Shaping a minibinder against the THUMP domain of methyltransferase K/L

The starting design is a 67-residue minibinder that lays a helix and a three-stranded sheet against the THUMP domain of ribosomal RNA large subunit methyltransferase K/L from Buchnera aphidicola subsp. Acyrthosiphon pisum. All structures and changes in binding described here are computed predictions, not measurements.

Target sequence: LLYKSLMWSRIASRIYLCIKIFTINNIDDLYDHVYSINWTEIFHIHNTFLVNFKGTNNFIRNSLFGALVTKDAIIDQFQNKYASRPNVNLIEPDIRIKLVLLNNNILHIMLDL

Starting binder sequence: MSLRARTAMAARRVVRRIQRRTGMEGKRVRYNLLFSVEDEDGRLSLVQVIADADPNGRMPLIIRRVN

In silico complex, binder last:
Amino acid sequence: LLYKSLMWSRIASRIYLCIKIFTINNIDDLYDHVYSINWTEIFHIHNTFLVNFKGTNNFIRNSLFGALVTKDAIIDQFQNKYASRPNVNLIEPDIRIKLVLLNNNILHIMLDL
Amino acid sequence: MSLRARTAMAARRVVRRIQRRTGMEGKRVRYNLLFSVEDEDGRLSLVQVIADADPNGRMPLIIRRVN
């Protein structure tokens, strides 16, 4: 009861739409799991996007590398389906994609709405 | 605005977007959404929202924490 009350209290927090949660064991797992999401149903090729990746581990030593692999998997899906790709916008993207890699190698893939 | 109210607003916005994209406005559809809520410490909590869209445009929500 107390914990339910605390959860619904007024506190500063960010809210994301969760798309997929999975464990990764290597960099190919990251690419494959990201590619398994049907991005072409989530946004249009004419939309711009940005990938933010938070967290590191033994095989993702730097979060920018995680973001790059994620970006590539998304772009590859659009290329395979439409022979074209959506553009990245670093400033005001239409779609903000956030990944958080936890210390137990569980990865959350989310949309920042 | 409370976390519950913010989550409800986000859920309604997501459902309306899906409805427009799929042509399902005015259809009776139950949506099951999962949201991640990040606190000031970076800790993630999971919140499930079940949205029962009806033909009249109403959408009662059931909102509960998953973990």

The binder's first strand pairs with a target strand, its Leu34, Ser36 and Glu38 making backbone hydrogen bonds with the target's Cys18, Tyr16 and Arg14. The Glu38 side chain also hydrogen-bonds to Tyr16 and forms salt bridges with the target's Lys54 and Lys98. The binder's helix and Phe35 cover the target's Ile15 and Leu17, while its second strand sets Leu44 against the target's Val100 and His108.

Mutations are always in the binder. Each mutant is built on and compared with the template, meaning the best design so far.

Q: What does Ser36Ala do in the first strand?

A: Predicted affinity rises sharply, and this mutant becomes the template. Serine rests against the target's Tyr16 and Met110, whereas alanine gives up that packing and keeps the backbone hydrogen bond to Tyr16. A plausible inference is that a hydroxyl is costly to bury on this largely nonpolar surface, and that a small methyl group lets the strands pair comfortably.

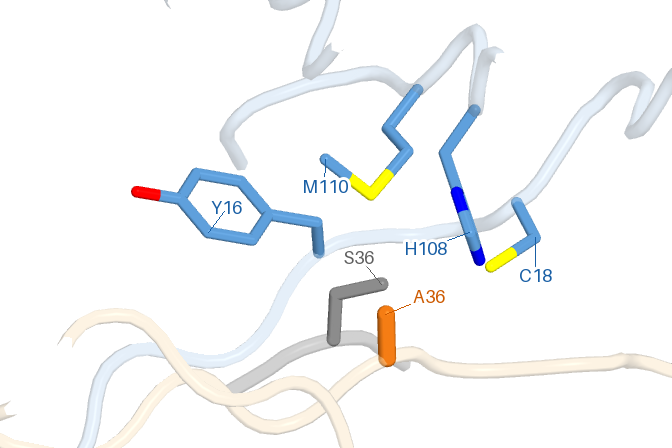
Ser36Ala near the target's Tyr16, Cys18, His108 and Met110, with the old side chain gray, the new one orange and target residues blue. Throughout, dashed lines are the polar contacts of just the one model drawn; some don't hold up in repeat predictions, and the text doesn't count them.

Q: How do Thr7Val, Arg17Ala and Leu46Lys fare together?

A: They are predicted to stabilize the complex, and all three join Ala36 in the template. In the helix, Val7 only grazes the target's Ile15, as threonine did, and Ala17 gives up arginine's hydrogen bond to the backbone of the target's Ile42. In the second strand, Lys46 trades packing on the target's Ile21 for a hydrogen bond to His108. The binder's Glu38 also loses its bridge to Lys98. This mutant alone cannot show which mutation supplies the gain.

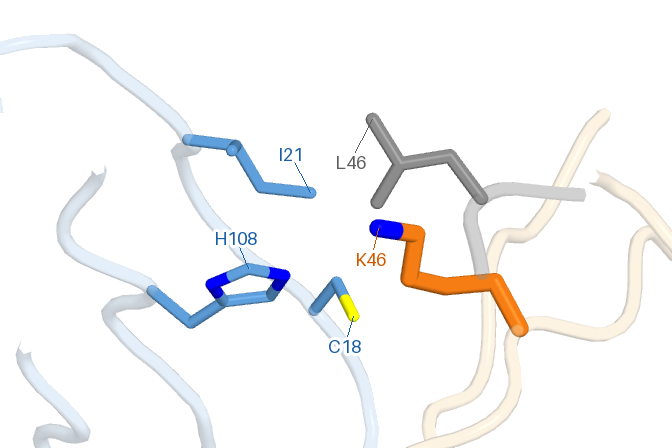
Leu46Lys beside the target's Cys18, Ile21 and His108.

Q: What follows from Arg4Tyr, Ala36Ile and Arg65Ile?

A: The mutant is expected to be a weaker binder and is set aside. Tyr4 reaches the target's Trp8, where the template's arginine has no lasting contact, and Ile65 keeps the third strand's packing on Met7 and Trp8. Ile36 adds contact with the target's Tyr16, Cys18 and Met110, and the helix's start gains backbone hydrogen bonds. However, the binder's Glu38 loses its side-chain hold on Tyr16 and Lys54. Branched isoleucine may crowd the paired strands, though it is not tested alone.

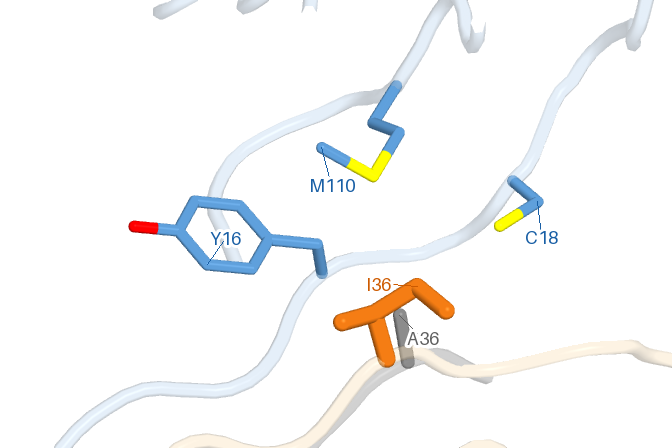
Ala36Ile with the target's Tyr16, Cys18 and Met110.

Q: What about Asp39Tyr, at the end of the first strand?

A: It is predicted to be neutral, so the template keeps aspartate. A salt bridge with the target's Arg10 gives way to packing against Arg10 and Ala12. The ring's contact may make up for the lost charge pair, or neither may matter much.

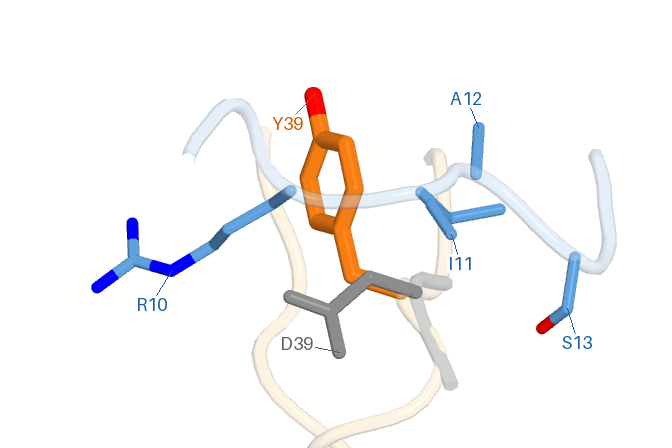
Asp39Tyr by the target's Arg10, Ile11, Ala12 and Ser13.

Q: What happens with Glu40Asp in the adjoining loop?

A: Predicted affinity holds about level, and the template is unchanged. Glutamate merely brushes the target's Ile11 and Ser13, and the shorter aspartate keeps the charge without any lasting contact. There seems to be little here to lose.

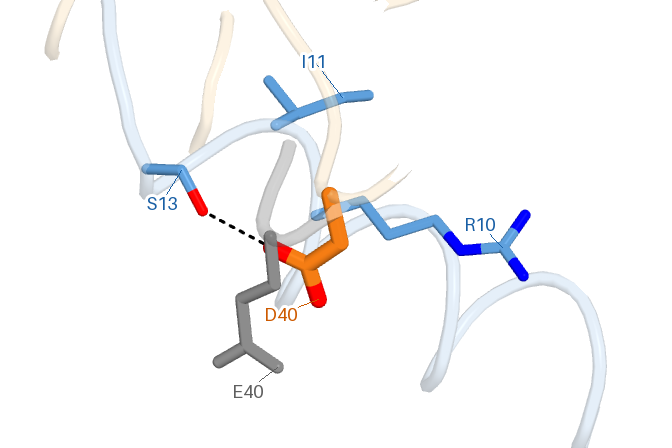
Glu40Asp near the target's Arg10, Ile11 and Ser13.

Q: How does Asn67Asp, at the binder's C-terminus, turn out?

A: It is predicted to be harmless but no improvement, and is not kept. Neither residue engages the target, so the added negative charge has no evident partner.

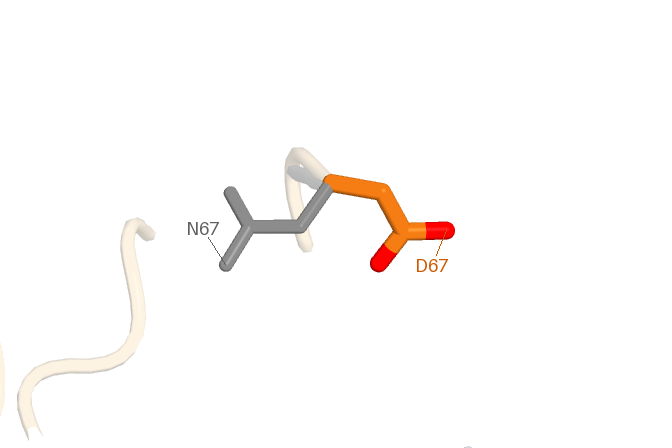
Asn67Asp, with no target residue close enough to draw.

Q: What is the effect of Met9Ala, Ala36Ser and Lys46Leu?

A: Predicted affinity falls, and the template stands. Helix position 9 is off the interface with either residue. Ser36 returns to the target's Tyr16, and Leu46 exchanges the His108 hydrogen bond for packing on Ile21. The binder's Glu38 regains Lys98, while its Leu33 slips off the target's Leu17. Serine is the natural suspect, since it undoes a mutation that is predicted to help on its own.

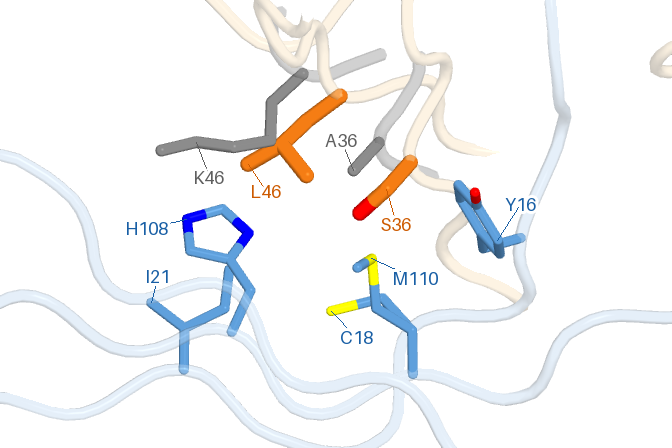
Ala36Ser and Lys46Leu among the target's Tyr16, Cys18, Ile21, His108 and Met110.

Q: And if Arg4Glu accompanies Ala36Ser and Lys46Leu?

A: This combination is predicted to be deleterious and is dropped. Helix position 4 makes no lasting contact with either charge, and the other contacts shift just as in the previous mutant. The similar outcome points toward the shared mutations at 36 and 46.

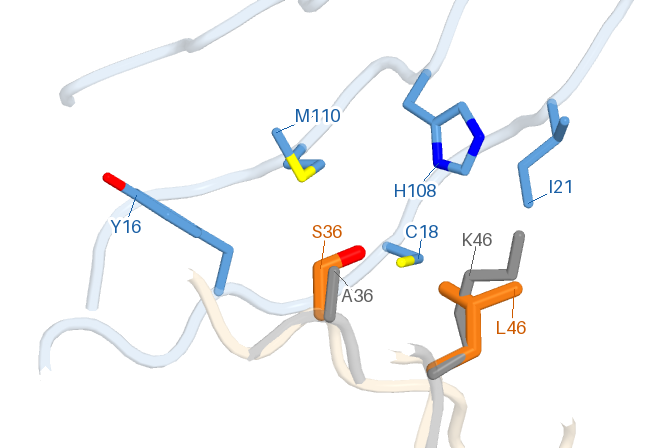
Ala36Ser and Lys46Leu facing the target's Tyr16, Cys18, Ile21, His108 and Met110.

Q: What do Arg4Leu, Arg6Met and Leu34Ile bring?

A: They are predicted to destabilize the complex, and none is kept. Leu4 stays clear of the target, and Ile34 preserves leucine's backbone bond and packing with the target's Cys18. The clearest change is in the helix, where the template's Arg6 hydrogen-bonds to the backbone of the target's Ala12 and lies against Ile15. Methionine, whose side chain cannot donate that bond, only rests on Ala12. This may explain the loss, though the mutation is not isolated.

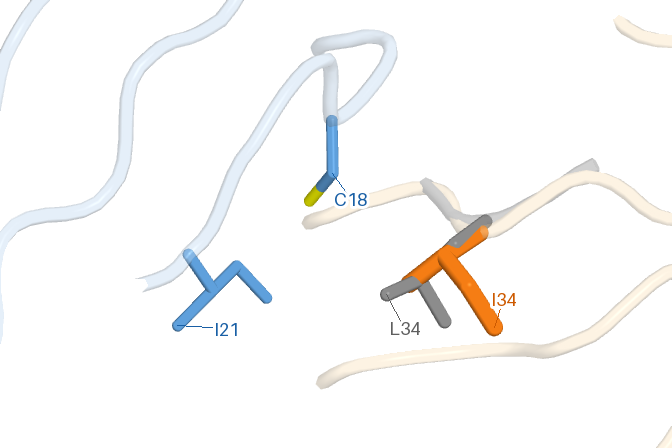
Leu34Ile next to the target's Cys18 and Ile21.

Q: How does the design respond to Met9Ala, Ala36Ser and Pro60Ala?

A: Predicted affinity falls steeply, leaving the template in place. Positions 9 and 60 have no lasting target contact before or after, and Ser36 again meets the target's Tyr16. Elsewhere, the binder's Glu38 loses Lys54 and its Leu44 leaves Val100 and His108. Removing a loop proline could loosen the fold and compound the cost of serine, but that is conjecture.

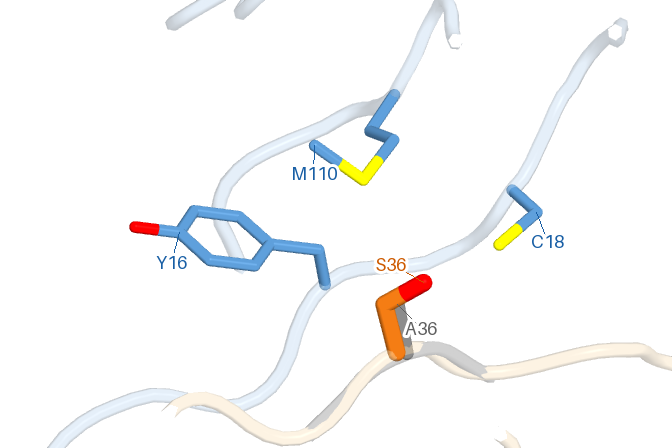
Ala36Ser alongside the target's Tyr16, Cys18 and Met110.

Q: What comes of Ala17Arg, Ala36Ser and Lys46Leu?

A: A much weaker binder is expected, and the template stays. Arg17 finds no stable partner, Ser36 lies on the target's Tyr16, and Leu46 packs against Ile21 and His108 in place of lysine's hydrogen bond. The binder's Glu38 recovers Lys98, but its Leu33 and Leu44 lose Leu17 and His108 respectively. This is the starting design plus Thr7Val, so valine evidently cannot maintain the gains alone.

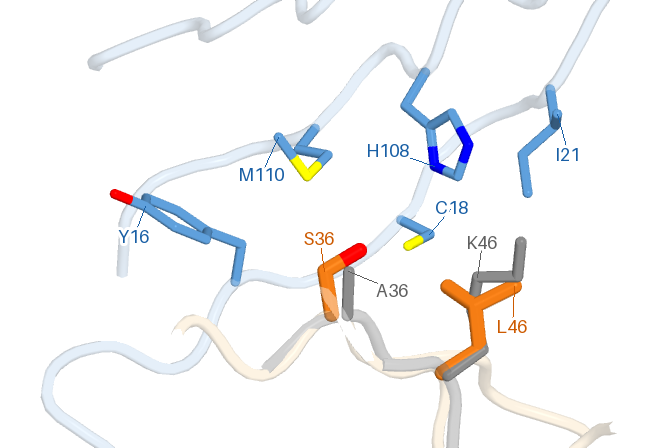
Ala36Ser and Lys46Leu set against the target's Tyr16, Cys18, Ile21, His108 and Met110.

Q: What does Lys46Leu do by itself?

A: Predicted affinity is essentially unchanged, and lysine remains in the template. The hydrogen bond to the target's His108 is replaced by packing on Ile21, and the binder's Leu33 leaves Leu17. Position 46 thus appears to accept either chemistry. This strengthens the case against Ser36 in the combined mutants, and suggests that the earlier three-mutation gain owes more to Val7, Ala17 or both.

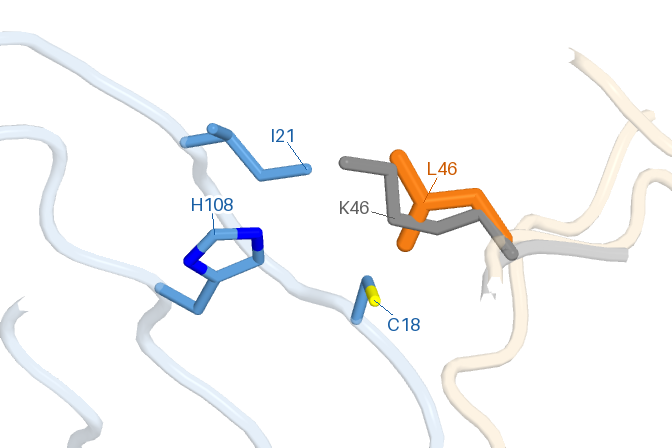
Lys46Leu near the target's Cys18, Ile21 and His108.

Q: Where do Leu3Gln, Leu34Phe and Leu44Lys lead?

A: The set is predicted to be very harmful and is discarded. Gln3 leaves the target's Trp8, where the template's leucine sits, for Ala12 and a backbone bond with Arg10. Phe34 keeps leucine's contacts with Cys18. Lys44 abandons the target's Val100 and His108, and the binder's Glu38 loses its side-chain contacts with Tyr16 and Lys54. Putting polar groups in place of nonpolar packing at 3 and 44 is a likely cause.

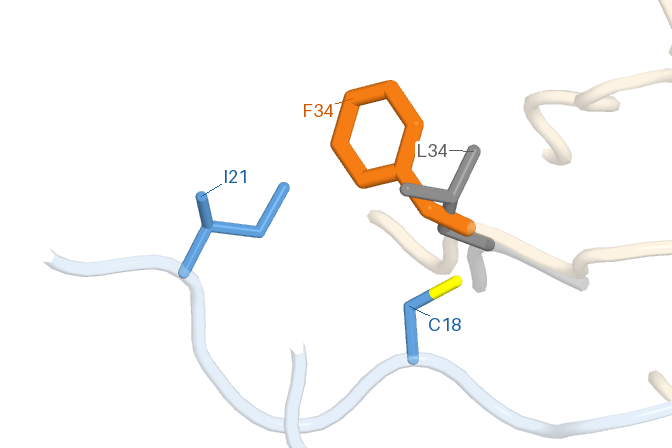
Leu34Phe beside the target's Cys18 and Ile21.

Q: What results from Asp41Phe, Leu44Lys and Asn67Ser?

A: They are predicted to destabilize the complex severely, so the template holds. Phe41 loses the loop's faint touch on the target's Arg10, and position 67 remains free. Lys44 again comes away from Val100 and His108, and Glu38 again loses Tyr16 and Lys54. Small packing gains at binder positions 36, 37 and 46 do not compensate. The repeated pattern suggests that Leu44 holds this side of the sheet against the target, although Leu44Lys is never tested alone.

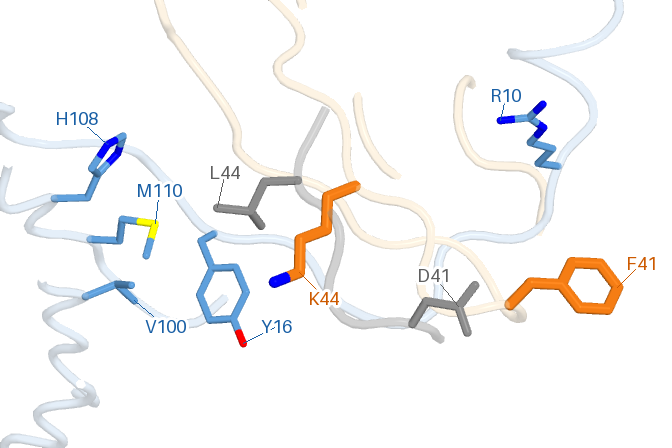
Leu44Lys and Asp41Phe with the target's Arg10, Tyr16, Val100, His108 and Met110.

Q: How do Arg4Val, Ala36Ser and Gln48Glu perform?

A: Predicted affinity drops a long way, and none is carried forward. Neither helix position 4 nor second-strand position 48 holds the target before or after. Ser36 packs on the target's Tyr16, while the binder's Glu38 regains Lys98 and its Leu44 loses His108. The direction matches every other return to serine, but the contacts do not fully explain the size.

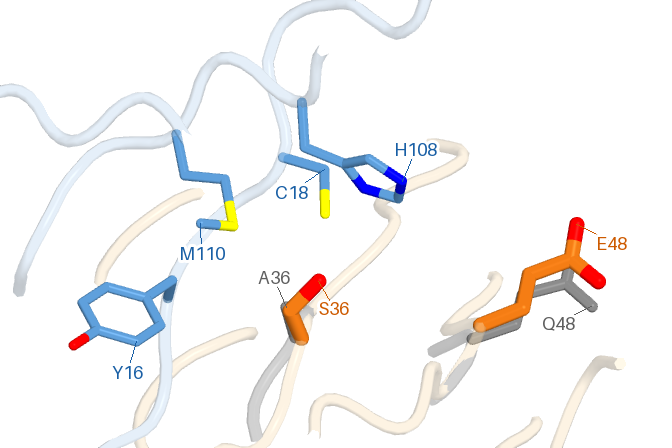
Ala36Ser and Gln48Glu near the target's Tyr16, Cys18, His108 and Met110.

Q: What is the outcome of Met59Ile?

A: It is predicted to be neutral, and the template keeps methionine. This loop position has no lasting target contact with either nonpolar side chain.

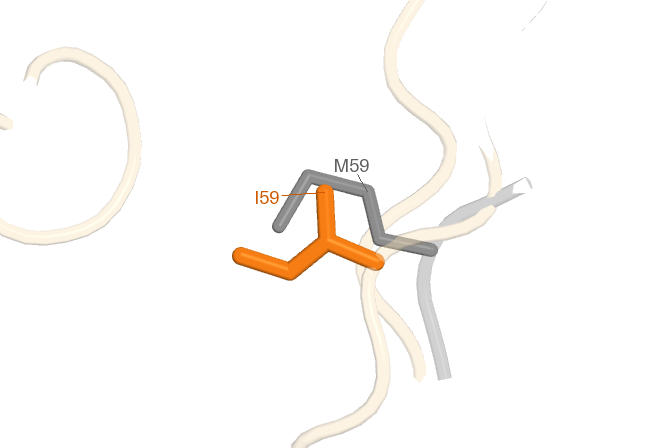
Met59Ile, with no target residue near enough to show.

The best design overall carries Thr7Val, Arg17Ala, Ser36Ala and Leu46Lys. It is expected to be a much stronger binder than the start, and its interface is modelled with confidence.

Final binder sequence: MSLRARVAMAARRVVRAIQRRTGMEGKRVRYNLLFAVEDEDGRLSKVQVIADADPNGRMPLIIRRVN

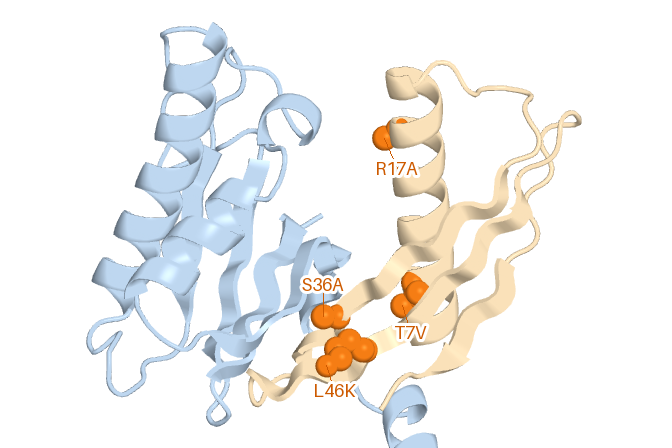
The whole final complex, with the target pale blue, the binder pale orange and side chains that differ from the start as orange spheres.

The predictions favor a binder whose positions 34, 36 and 38 pair backbone to backbone with the target strand from Arg14 to Cys18. The clearest preference is small, nonpolar alanine at 36: serine is predicted to be much worse, and the one mutant with bulkier isoleucine also loses ground. Glu38 is best left able to reach the target's Tyr16 and Lys54, while its bridge to Lys98 appears dispensable.

Around that strand, the modelled interface uses nonpolar side chains: the binder's Leu44 on Val100 and His108, Leu3 on Trp8, and Val14 and Phe35 on Leu17 and Leu113. The binder's Arg6 adds a hydrogen bond to the target's backbone. Val7 and Ala17 are worth keeping together, since their contributions are unresolved, and the substitutions tested singly at 39, 40, 46, 59 and 67 make little predicted difference. The predictions argue against a hydroxyl at 36 and, from combined mutations only, against bulk at 36, lysine at 44 and the loss of Leu3 or Arg6.